Engineer: The target is a peptidase M10 metallopeptidase domain-containing protein from Microbacterium.

Target sequence: MTVNGERIDWLKKMATGQNIGYWIAPGNEYTTSIPNAVQKIMYPSGMSNPMVLWKTTVNSNSNMDFYQYYSSSSTEPVAKTTSHRKNASGNYYAMLPSDKDTYNWVYAEVRLNDYHMDGLTNTKREAVIVHEMLHGYGLRDLYNNANQASIMFGSVSGTATRLTSDANSILNAKY

Starting minibinder: MEKKLIENIEIFESKVKNVKYVAFKYSDNSVKEYKLKKEDGKWKLPPGQTLDPKEIKEVKKIL

Analyst: Every structure and binding outcome here is predicted by modelling, not measured.

Engineer: Binder loop residue Lys15 forms a salt bridge with the target's Asp65, hydrogen-bonds to Asn59 and Ser62, and lies against Tyr92 and Tyr107. True or false: K15D would bind better than the starting design.

Analyst: False, it is predicted to bind worse, with no reliable pose. Aspartate probably falls short of those partners and brings negative charge toward the target's Asp65.

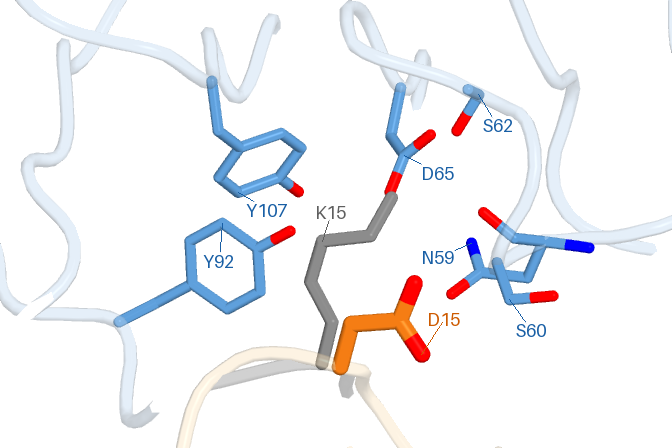
K15D laid onto the earlier pose near target Asn59, Ser62, Asp65, Tyr92 and Tyr107, with the old side chain gray, the new one orange and target residues blue. Each close-up shows one of several predicted models, with close polar atoms joined by dashes; the description keeps to bonds found in a majority of the models.

Engineer: How would K15H, V16A and V31I together change the interaction? Besides Lys15's contacts, Val16 rests on the target's His84, Tyr92 and Tyr107, and Val31 meets its Glu29 and Gln68.

Analyst: They are predicted to weaken it, leaving the placement uncertain. Losing lysine's charge and valine's bulk could both matter, but no single change can be blamed.

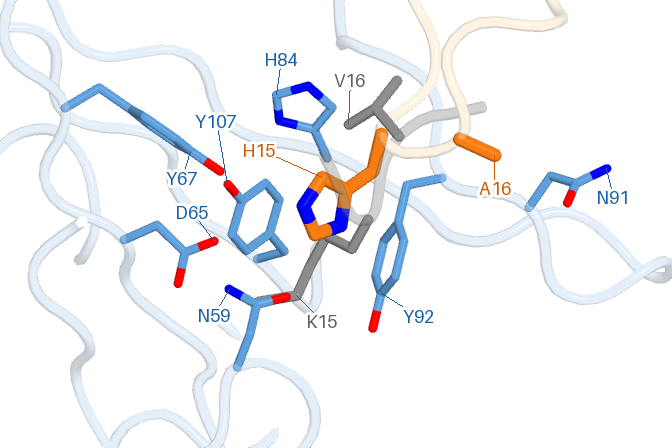
K15H and V16A near target Asp65, His84, Tyr92 and Tyr107.

Engineer: Lys32, in the binder's third strand, leans on the target's Tyr70. Is K32L an improvement?

Analyst: No, a predicted regression, without a dependable pose. Lysine's long, flexible chain may lie along that ring better than branched leucine can.

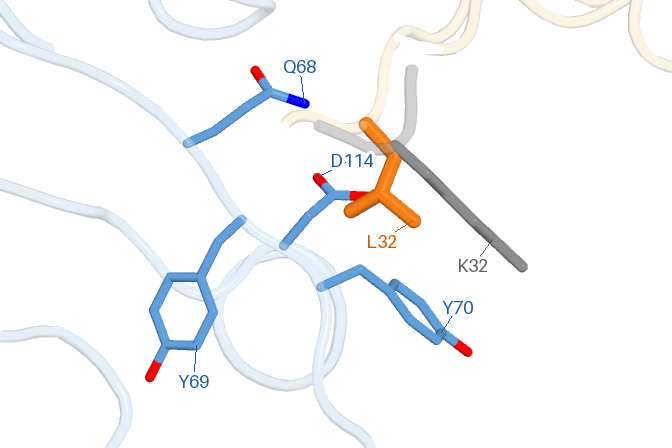
K32L laid onto the earlier pose beside target Tyr70.

Engineer: Next along that strand, Glu33 touches the target's Tyr67 and Gln68. True or false: E33W would outperform the starting design.

Analyst: True, by prediction, and it becomes the current lead. Tryptophan spreads over the target's Ala25, Pro26, Gly27, Gln68 and Tyr69, while its backbone hydrogen-bonds with Tyr70's. The broad ring likely buries surface that glutamate leaves exposed.

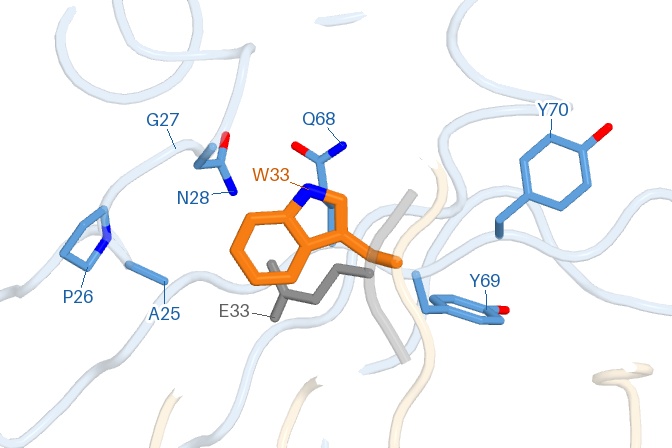
E33W with target Ala25, Pro26, Gly27, Gln68, Tyr69 and Tyr70.

Engineer: What would Y21H, P47W and Q49N do together? Tyr21, in the second strand, contacts the target's Tyr67 and Arg111 and hydrogen-bonds to Glu109. In a binder loop, Pro47 grazes target Glu76 and Lys80, and Gln49 touches target Tyr69.

Analyst: They weaken predicted binding greatly, and no convincing pose emerges. Histidine may not span tyrosine's partners, though either loop change could also be responsible.

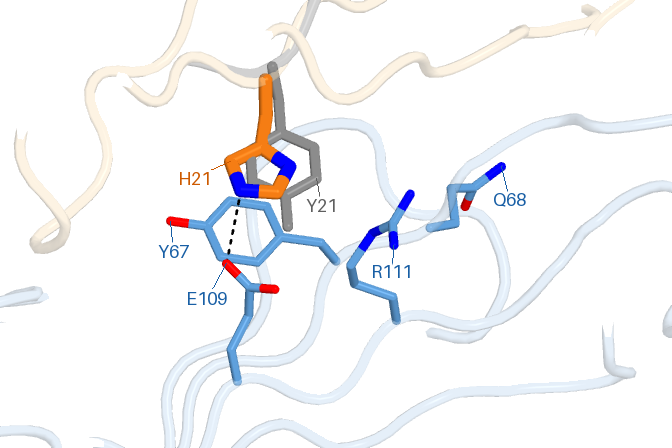
Y21H near target Tyr67, Glu109 and Arg111.

Engineer: Binder loop residue Lys17 sits against the target's Asn91. Does K17P improve binding?

Analyst: Yes, a predicted improvement, and it is carried forward. Proline keeps that contact, and neighbouring Val16 regains a contact with the target's Tyr92. The ring restricts the backbone, plausibly holding the loop in a shape that fits.

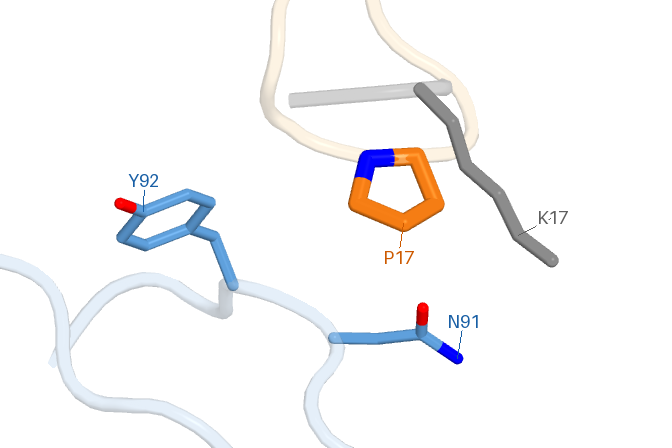
K17P beside target Asn91 and Tyr92.

Engineer: Lys20, in the second strand, has no lasting target contact. True or false: K20Y would beat the current lead.

Analyst: False, they roughly tie in the predictions, so Lys20 stays. Tyrosine finds no steady partner either.

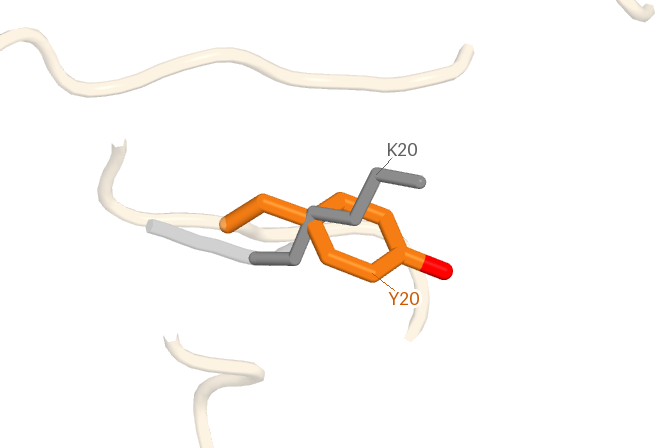
K20Y, with no target residue close enough to draw.

Engineer: How would Y21R affect the interaction, given Tyr21's contact with the target's Tyr67 and hydrogen bond to Glu109?

Analyst: It is expected to weaken it sharply, and the model finds no trustworthy pose. Arginine could pair with the target's Glu109, but it lacks the aromatic ring and may be repelled by nearby Arg111.

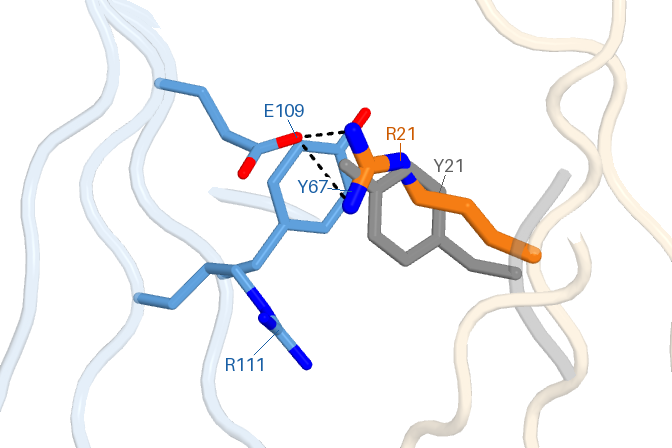
Y21R near target Tyr67, Glu109 and Arg111.

Engineer: Pro17 now rests on the target's Asn91. Is P17L an improvement?

Analyst: No, a large predicted regression. Leucine still touches that asparagine, but binder Val16 loses the target's Tyr92 and Tyr107. This suggests that proline's value lies in shaping the loop.

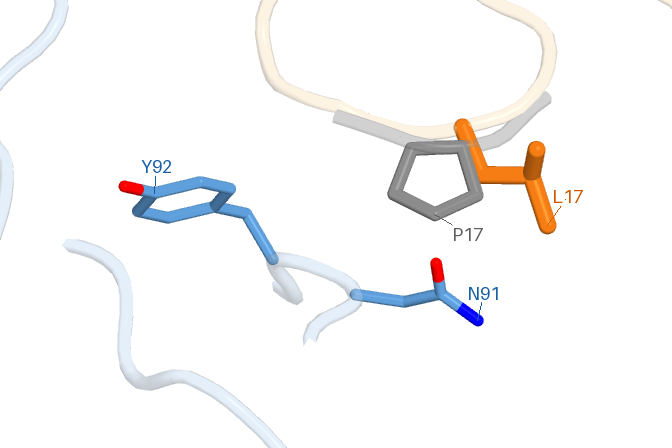
P17L beside target Asn91 and Tyr92.

Engineer: Phe12, in the first strand, currently touches the target's Pro26. True or false: F12I would outperform the current lead.

Analyst: True, it is predicted to bind better and takes over. Isoleucine settles against the target's Tyr67, and binder Trp33 extends to target Asn28. A smaller side chain that favors strands may fit more comfortably beside the tryptophan.

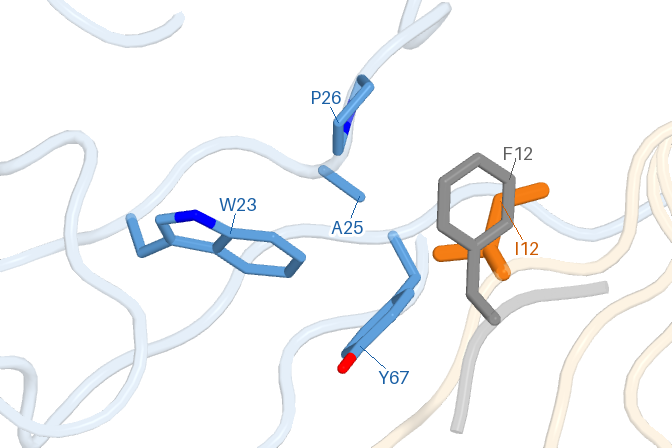
F12I among target Trp23, Ala25, Pro26 and Tyr67.

Engineer: How would P17N, V31G and K32S change things? The old residues contact the target's Asn91, Glu29 and Tyr70, respectively.

Analyst: Predicted binding becomes much weaker. All three replacements only brush those partners. Lost packing and a looser backbone are plausible causes, though the changes cannot be separated.

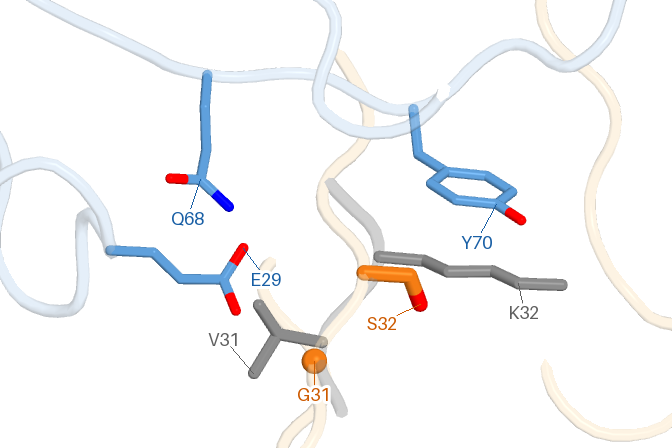
V31G and K32S near target Glu29, Gln68 and Tyr70.

Engineer: Do L45I, P46A and V59I together improve binding? They sit in the binder's fourth strand, a loop and the helix, and none of the old residues steadily touches the target.

Analyst: Yes, by prediction, and all three join the current lead. They still make no steady contact. Binder Thr50 gains packing and hydrogen bonds at the target's Tyr70 and Ser72, while binder Trp33 loses its backbone bond to that tyrosine. The benefit is presumably indirect, and cannot be assigned to one change.

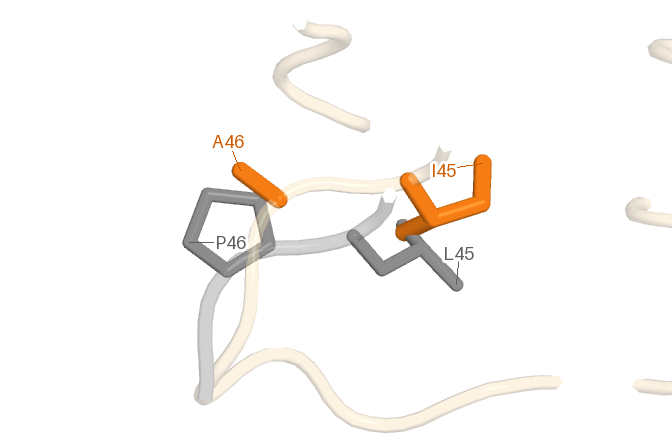
L45I and P46A, with no target residue near enough to show.

Engineer: Tyr34, in the third strand, has no persistent target contact in the current lead. True or false: Y34I would bind better.

Analyst: False, the prediction is about level, so Tyr34 remains. Isoleucine only skims the target's Tyr70, apparently adding little.

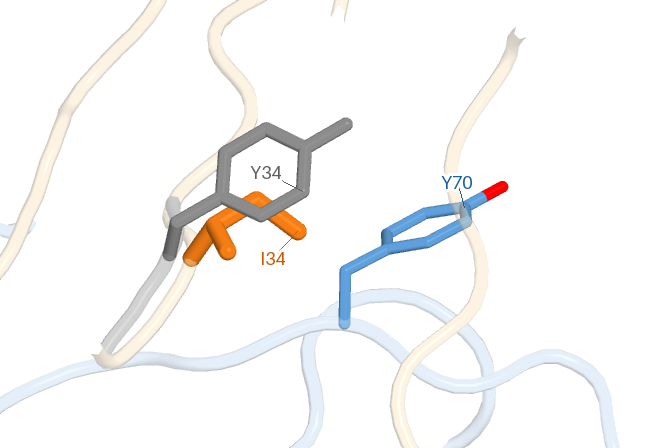
Y34I beside target Tyr70.

Engineer: How would Y21R affect this lead, where Tyr21 lies against the target's Tyr67 and Arg111 and hydrogen-bonds to Glu109?

Analyst: Again it greatly weakens predicted binding. Arginine does form a salt bridge with the target's Glu109 and touches Tyr67, but the Arg111 contact goes. A charge pair seems a poor substitute for a ring that packs and a hydroxyl that bonds.

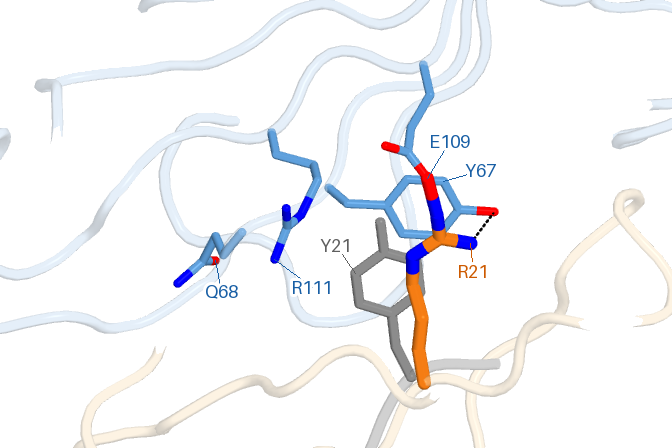
Y21R with target Tyr67, Glu109 and Arg111.

Engineer: Lys20 still lacks a steady target partner. Is K20Y an improvement on this lead?

Analyst: No, predicted binding is neither better nor worse, and it is not kept. Tyrosine stays clear of the target, while contacts elsewhere come and go.

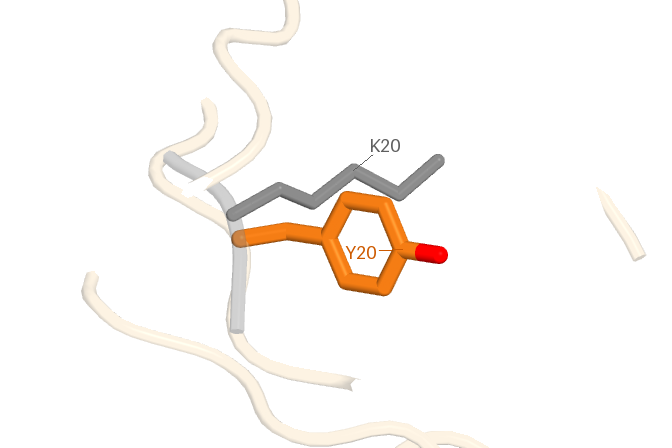
K20Y, with no target residue within drawing range.

Engineer: Binder loop residue Asp52 has no regular target contact. True or false: D52T would beat the current lead.

Analyst: False, they are expected to tie, so Asp52 stays. Threonine makes no steady contact either, and the charge here seems unimportant.

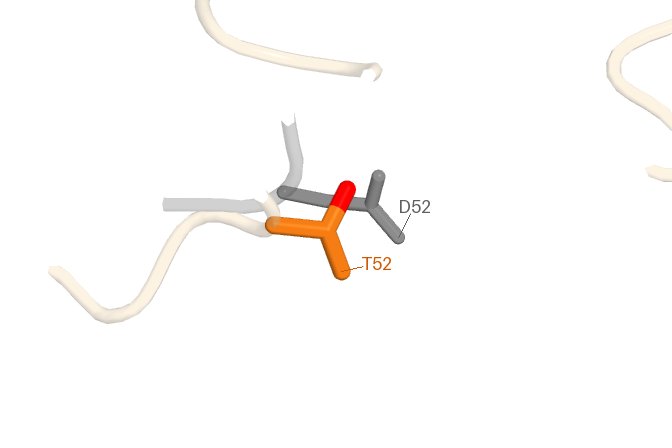
D52T, with no target residue close enough to appear.

Engineer: Gly48, in the same loop, hydrogen-bonds through its backbone to the target's Ser71. How would G48A change the interaction?

Analyst: It likely wouldn't, according to the predictions, and Gly48 is retained. Alanine keeps the bond and touches the target's Glu76, but a methyl against a charged residue probably offers little.

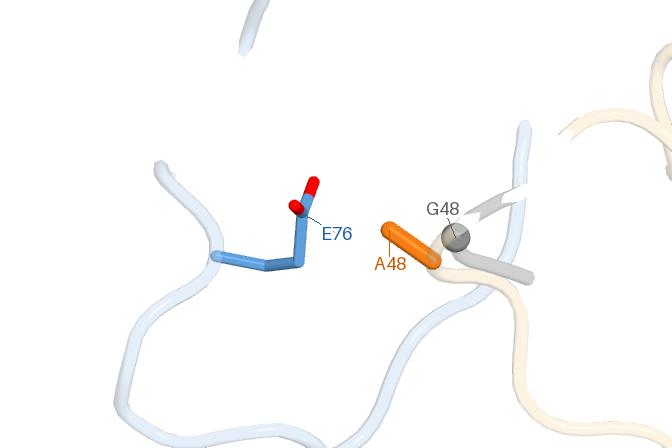
G48A beside target Glu76.

Engineer: Do Y26F, N29G and Y34I together improve binding? The old residues lie in the second and third strands, without steady target contacts.

Analyst: No, predicted binding is about the same, and they are not adopted. Binder Phe26 and Gly29 stay off the interface, and Ile34 again just grazes the target's Tyr70.

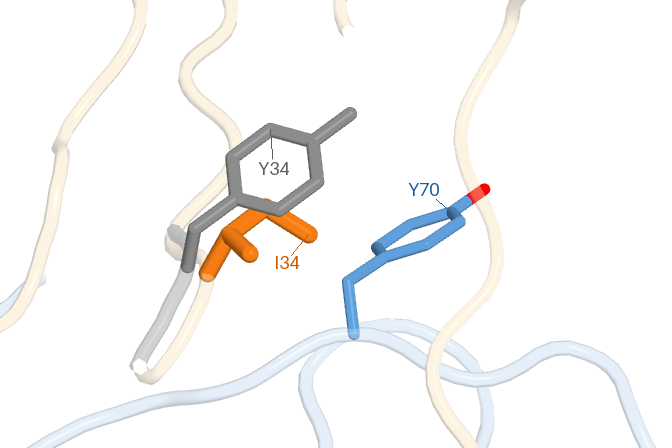
Y34I next to target Tyr70.

Engineer: Which design is best overall?

Analyst: The one carrying F12I, K17P, E33W, L45I, P46A and V59I. It is predicted to bind far better than the starting design, with a confidently modelled interface.

Its sequence: MEKKLIENIEIIESKVPNVKYVAFKYSDNSVKWYKLKKEDGKWKIAPGQTLDPKEIKEIKKIL

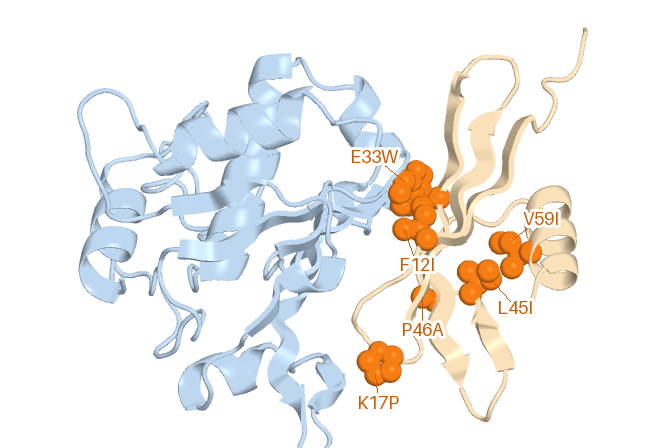
The whole final complex, with the target pale blue, the binder pale orange and side chains that differ from the start as orange spheres.

Engineer: What does this target want from a binder?

Analyst: The predictions favor a broad aromatic side chain, Trp33, over the target's Ala25 to Asn28, Tyr67 and Gln68, with compact, hydrophobic Ile12 also on Tyr67. They favor Tyr21 for packing against the target's Tyr67 and Arg111 while hydrogen-bonding to Glu109. In the binder's loop, long, positive Lys15 reaches target Asp65, Val16 meets the target's aromatic patch, and Pro17 probably holds the shape. Binder Lys32 and Thr50 engage the target's Tyr70. Binder Lys35 pairs with target Glu109, though neither it nor Thr50 is tested by a change.

The predictions argue against aspartate at binder position 15, leucine at 17 or 32, and arginine at 21. The changes tried at 20, 26, 29, 34, 48 and 52 make little computed difference, although the joint gain at 45, 46 and 59 suggests that residues away from the interface can still matter.